The target is the HTH bat-type domain-containing protein from Haloplanus aerogenes.

Target sequence: MARIIPEDTENELMPRAKLRLSVPDAVWIHDISVDHPAVTFQVVATLSSEDNGIALLKVRTADPLPILTEIRERDDITDFDLLWKRDNVTMIQIETTNPLLLFPILKAGVPLQTPFEISDGTAVWVITTSSERLSALGTRLDQAGIEFAIEYVHNEPPDPAEQLLTDRQREVLLAAAAQGYYETPRRITLTELSNSLDIAKATGSDVLHRAEGKILTWFIEEYLSSSAALV

Starting nanobody, numbered sequentially along its chain: EVQLVESGGGLVQAGGSLRLFCAASGFTIGDGLTAWLRQAPGKRREWVALISRYGVIVYADSVKDRFTISRDNAKNTVSLQMNSLKPEDTAIYFCARFAKGEPDLWGQGTQVTVSS

Co-folded model of the target and the binder:
Amino acid sequence: MARIIPEDTENELMPRAKLRLSVPDAVWIHDISVDHPAVTFQVVATLSSEDNGIALLKVRTADPLPILTEIRERDDITDFDLLWKRDNVTMIQIETTNPLLLFPILKAGVPLQTPFEISDGTAVWVITTSSERLSALGTRLDQAGIEFAIEYVHNEPPDPAEQLLTDRQREVLLAAAAQGYYETPRRITLTELSNSLDIAKATGSDVLHRAEGKILTWFIEEYLSSSAALV
Amino acid sequence: EVQLVESGGGLVQAGGSLRLFCAASGFTIGDGLTAWLRQAPGKRREWVALISRYGVIVYADSVKDRFTISRDNAKNTVSLQMNSLKPEDTAIYFCARFAKGEPDLWGQGTQVTVSS
């Protein structure tokens, strides 16, 4: 059946900006991050309302107890849960009465992309939004007295995972996955997959190997390596 | 009615072992975060070990590999097995529970004395 709605003609490339912000002194995580500058706090998810904030965080440190107790003992932390711990990563959920850092971005109507990192009193945001909303965010950050620097602005595809693979690598990989190449036992051989894509077996092998290598390296760095500078 | 009671403290020689118990009454021990803290004479209270309601365990570096925290839901207790005790482990040991929407709950403490 032919599509009656055209492809997203409103899907233009939008500015992607990397902002480095100074976390205000009043925000609960500022002093903790400055007092422990080797510790990285990764905000995995956050939800804010009027005067409450909920955050899911990964705390990356070999010595988590001092960090966790400092968090738990703050007056503006109203709830604290330890969800899991693996290697040097501890996952916590907290509630706070002072979610001050998030107000400027919420007021600007800019979706905050997670995860983002906080370390040594600095937060790093990567956001994709319109030029007008990016300017409004900058103005609101200035009005709130929050120092920031824009490290880059450029137009990019909205999905960083799509930038990891070339169009060809993505095409072949998705076809392989959909046809059961990665199942045990396999539902399709490499020869059959390559034939279905009208490419030589050697080409299919090389494209898949390169795609797999990029994904595995990315996954290892992002989720399996607790001692590397991963995000 | 709602309380934590520590037991198992006492005098022990350096290198020895003790097991502390924290018994909960009037609530389920596994519904919150439970911790052992200690206070030596003239020092601030410090955190020793904790266990979350999901069973996540964290130790202070000074006791790591010597102390083991565990929870027995059937007996409604948390325990602290203390091995290879040192004179610097001498302190009053407190059990505490932290749960959302409830006041922090503390036991009265149990004395551990490690002689050289």

All structures and binding effects described here are computed predictions, not measurements.

## Trial 1: Y54M/V58Y

Both swaps fall in the binder's CDR2 loop, where Y54 rests against target D81 and L83, and V58 meets P64, L65 and L68 on a target helix. Predicted affinity is far lower than for the starting design, which is kept. The model cannot place the variant reliably, so its contacts are unknown. Tyrosine may be too bulky for valine's hydrophobic site, though losing the ring at 54 could also matter.

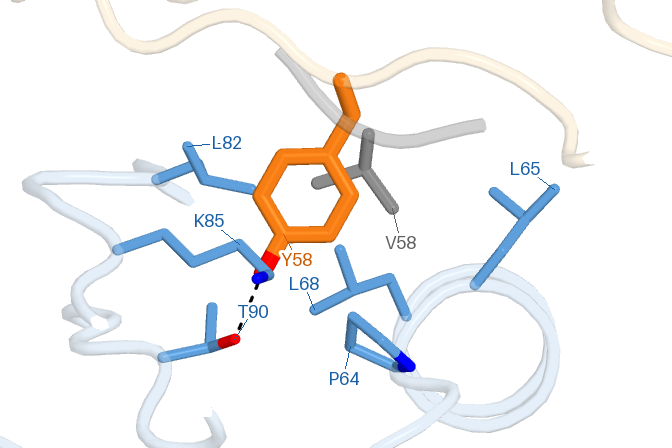
V58Y beside target P64, L65, L68 and L82, with the old side chain gray, the new one orange and target residues blue. Here and below, any dashes link polar atoms that lie close in one sampled model; some don't hold up in repeat predictions, and the text doesn't count them.

## Trial 2: T28L/S52G

T28 in CDR1 has no consistent contact with the target, while S52 in CDR2 lies against target L82 and hydrogen-bonds to its backbone. The pair is predicted to improve binding, and this becomes the best design so far. L28 finds no stable partner and G52 only grazes L82, but binder L33 and L50 now both pack against that leucine. Removing the serine side chain plausibly lets these hydrophobic groups close in, repaying the lost hydrogen bond.

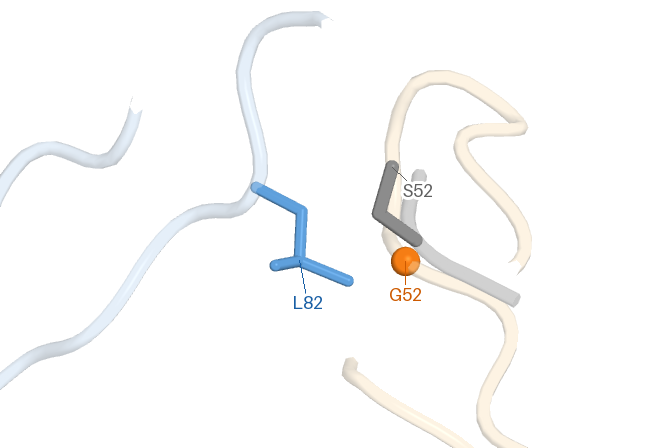
S52G next to target L82.

## Trial 3: G52L/V58P

Leucine replaces the new glycine at the edge of target L82, and proline replaces the valine on target P64, L65 and L68. By the model, this variant is much less likely to bind than the best design so far. No dependable bound structure emerges. Leucine may crowd the space around L82, while proline removes a backbone hydrogen-bond donor and could distort CDR2.

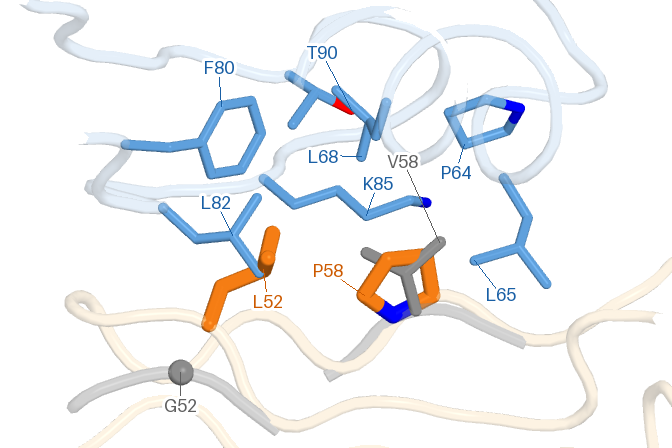
G52L/V58P laid onto the earlier design's pose, with target P64, L65, L68 and L82.

## Trial 4: V56I/I57M

In CDR2, V56 lies along target strand residues L82, L83 and W84, and I57 just brushes target K85. Predicted affinity decreases sharply, and the variant's position on the target is uncertain. Both swaps preserve hydrophobic character, so shape is the likelier problem: even one added methyl group may be too much at a snug site.

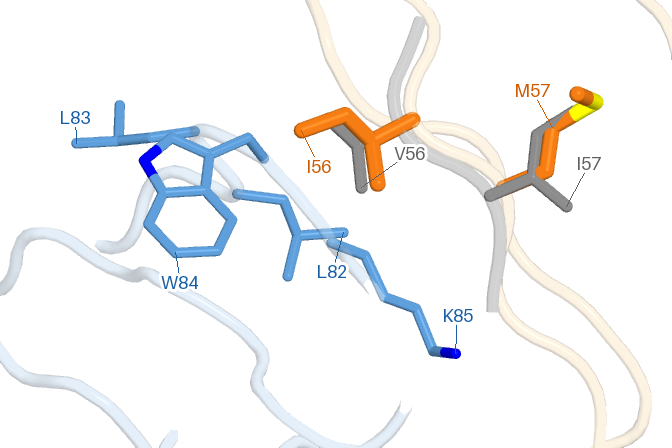
V56I/I57M overlaid on the earlier pose, beside target L82, L83, W84 and K85.

## Trial 5: G52S/Y54R

Serine returns to position 52, where glycine skims target L82, and arginine replaces the tyrosine on target D81 and L83. The combination is expected to hurt badly, and it yields no trustworthy complex. Serine may undo the closer packing around L82. The starting design does dock with S52, however, which suggests that arginine is also a poor substitute for the ring, despite the acidic D81 nearby.

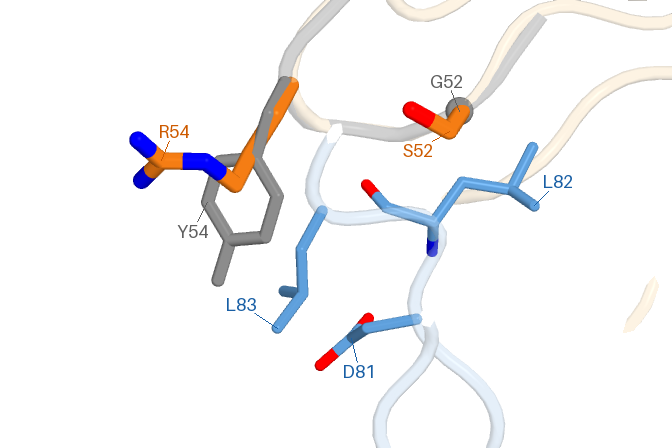
G52S/Y54R placed on the earlier pose, with target D81, L82 and L83.

## Trial 6: T34S/I57T

T34 in CDR1 makes no lasting target contact, and I57 in CDR2 barely reaches target K85. Predicted affinity increases, so both swaps join T28L/S52G in the best design so far. S34 and T57 engage the target no more than their predecessors do, but binder V58 gains a contact with target L82. The smaller side chains may let CDR2 settle differently, although their own contacts do not explain the gain and neither can be credited alone.

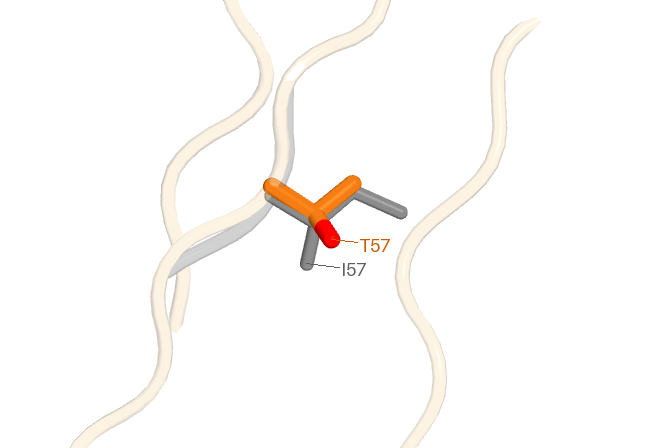
I57T, with no target residue near enough to be drawn.

## Trial 7: V56A/F98M

Binder V56 now sits against target L82 and W84, and F98 in CDR3 leans on target R72. These swaps are predicted to impair binding severely, leaving no clear binding mode. Alanine probably covers too little of the hydrophobic strand, and methionine lacks the flat aromatic face that suits an arginine neighbor.

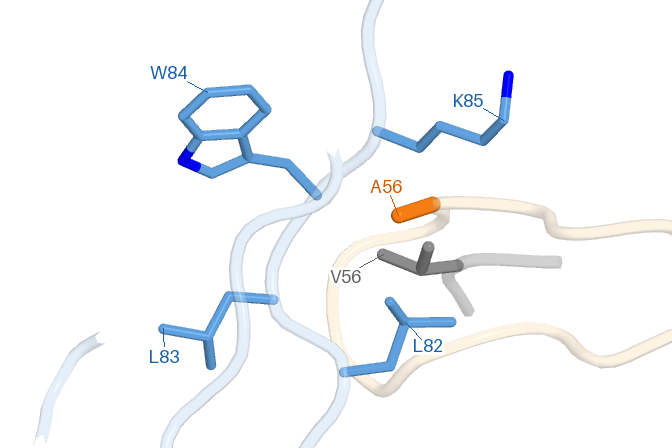
V56A near target L82, L83, W84 and K85.

## Trial 8: L33T/R53P

L33 in CDR1 touches target L82, and R53 in CDR2 forms a salt bridge with target D81. Predicted affinity is much lower after the swaps. With no reliable structure, the explanation rests on chemistry: threonine offers less hydrophobic surface than leucine, and proline both removes the positive charge and constrains the loop.

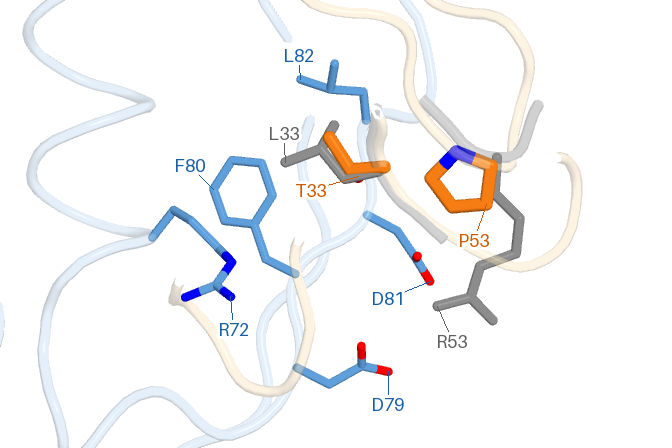
L33T/R53P superimposed on the earlier pose, with target R72, F80, D81 and L82.

## Trial 9: Y54L/F98M

Two binder rings give way to nonaromatic hydrophobic side chains: Y54 on target L83, and F98 on target R72. The variant is far less likely to bind, by the model, and its placement is unresolved. Hydrophobicity alone seems insufficient at one or both positions, perhaps because a flat ring fits better.

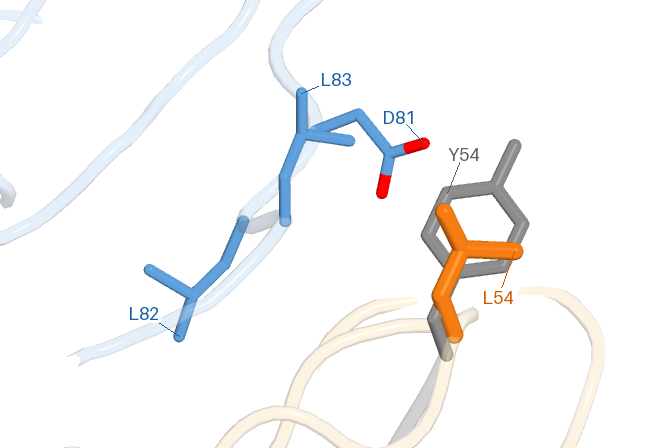
Y54L beside target D81, L82 and L83.

## Trial 10: R53I/Y54F

Isoleucine replaces the arginine paired with target D81, and the tyrosine on target L83 loses its hydroxyl. Predicted affinity decreases steeply, and no new contacts can be assigned with confidence. Since the ring survives, the missing positive charge is a natural suspect, but a role for the hydroxyl cannot be excluded.

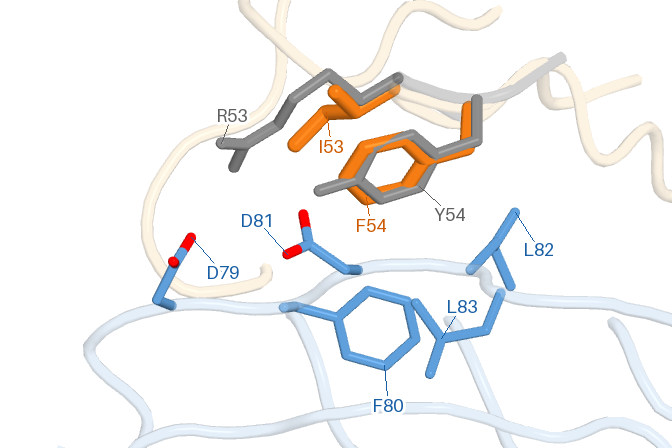
R53I/Y54F laid onto the earlier pose, along target residues D79 to L83.

## Trial 11: Y54R/V58R

Arginines replace binder Y54, on target L83, and binder V58, which nestles among target P64, L65, L68 and L82. This is expected to hurt greatly, and the model settles on no convincing complex. A long, charged side chain at 58 would probably be costly to bury among nonpolar residues. Y54R also appears in trial 5 and may contribute to both losses.

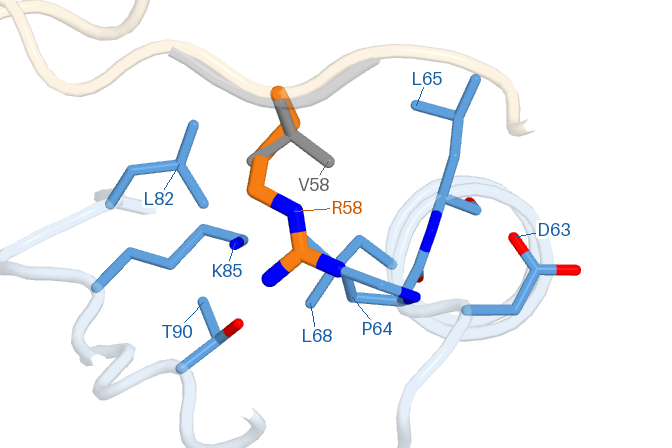
V58R on the earlier pose, with target D63, P64, L65, L68 and L82.

## Trial 12: L33W/V58L

Both binder side chains grow while staying hydrophobic. L33 and V58 each touch target L82, and V58 also meets target P64, L65 and L68. Predicted affinity is far lower, with no well-defined docking. The space around L82 may already be full, so that extra bulk holds the surfaces apart.

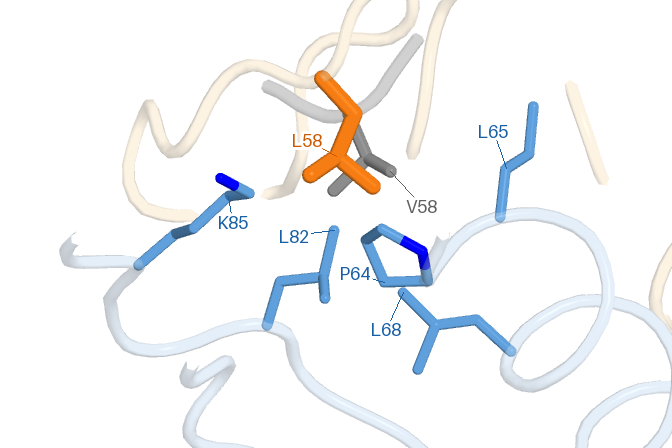
V58L among target P64, L65, L68 and L82.

## Trial 13: L33Q/Y59L

Polar glutamine replaces the leucine on target L82, and leucine replaces Y59, a CDR2 residue that only grazes target L65. The pair is predicted to impair binding heavily. Q33 hydrogen-bonds to target R72 and the backbone of target F80, and also packs against F80, while L59 remains at the fringe of L65. Two salt bridges disappear, from binder K100 to target E95 and from binder D104 to target R72. The new hydrogen bonds apparently cannot repay those losses and the missing L82 contact.

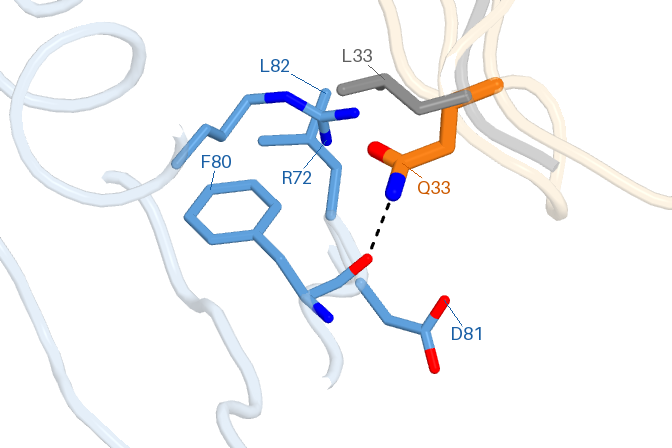
L33Q with target R72, F80, D81 and L82.

## Trial 14: V58I/F98Y

Binder V58, against target P64, L65, L68 and L82, gains a methyl group, and binder F98, against target R72, gains a hydroxyl. By the model, the result is much less likely to bind, and it has no credible bound arrangement. At least one of these sites seems to leave little room for additions.

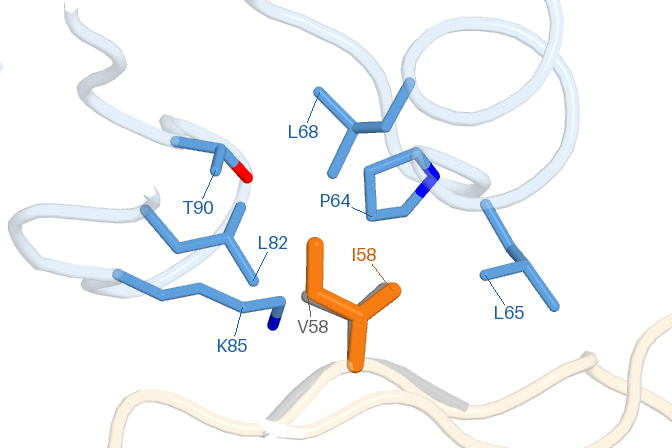
V58I overlaid on the earlier pose, near target P64, L65, L68 and L82.

## Trial 15: Y54K/F98Y

Lysine replaces the tyrosine on target L83, and tyrosine again replaces the phenylalanine on target R72. Predicted affinity decreases greatly, and the contacts cannot be read reliably. A flexible, charged lysine may cover L83 poorly, but F98Y, shared with trial 14, could account for both outcomes.

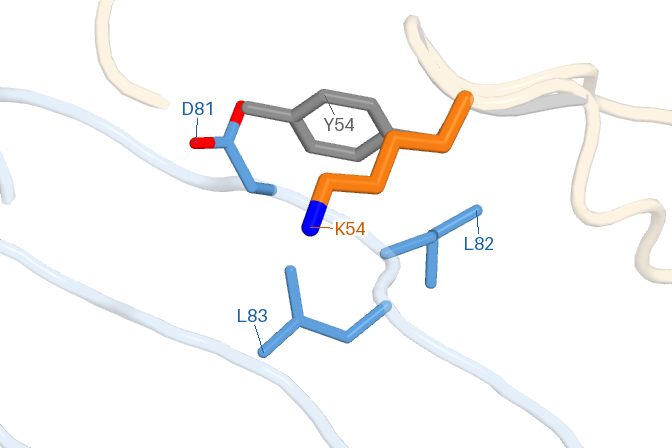
Y54K placed on the earlier pose, beside target D81, L82 and L83.

## Trial 16: L33D/K100R

Binder L33 rests on target L82, while K100 in CDR3 lies against target D79 and forms a salt bridge with target E95. The swaps are expected to hurt, and the best design so far stands. D33 makes a salt bridge with target R72. R100 stays against D79 and pairs with target D79 and D81 instead of E95. Neither position 33 nor binder V58 now packs against L82, suggesting that the new charge pairs are worth less than the contacts they displace.

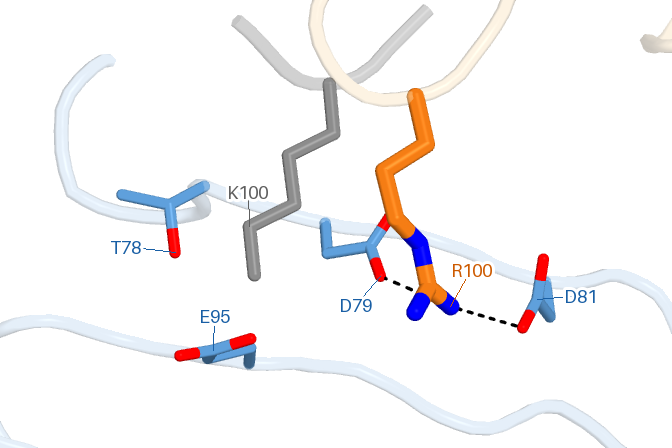
K100R with target T78, D79, D81 and E95.

## What the predictions favor

The best design overall comes from trial 6 and carries T28L/T34S/S52G/I57T. Its predicted affinity is far higher than the starting design's, and its modelled interface is moderately confident.

Final sequence: EVQLVESGGGLVQAGGSLRLFCAASGFLIGDGLSAWLRQAPGKRREWVALIGRYGVTVYADSVKDRFTISRDNAKNTVSLQMNSLKPEDTAIYFCARFAKGEPDLWGQGTQVTVSS

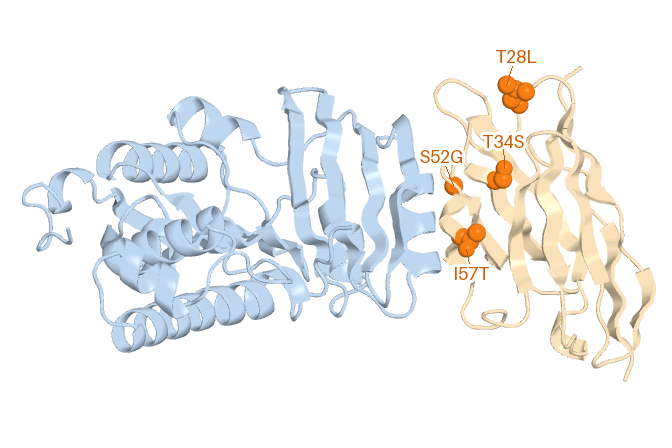
The final complex, with the target pale blue, the binder pale orange and the side chains changed by T28L/T34S/S52G/I57T as orange spheres.

The predictions favor close hydrophobic packing around target L82, supplied by binder L33, L50, V56 and V58. Leucine is preferred at 33 and compact valines at 56 and 58. Binder L50, V58 and W47 also cover the target helix around L65, with W47 hydrogen-bonding to target E73, although no trial varies 47 or 50.

Around this core, the model favors binder Y54 on target L83 and binder F98 on target R72, both aromatic. Complementary charges complete the interface, with binder R53, K100 and D104 pairing with target D81, E95 and R72, respectively.

Because every trial changes two residues, these individual preferences remain inferences. Both predicted gains preserve the main packing side chains and include a smaller residue beside them: glycine at 52 in one case, serine at 34 and threonine at 57 in the other. The predictions argue against resizing the core valines, putting proline in CDR2, altering the aromatic residues at 54 and 98, removing the charge at 53, or trading packing on target L82 for new polar contacts.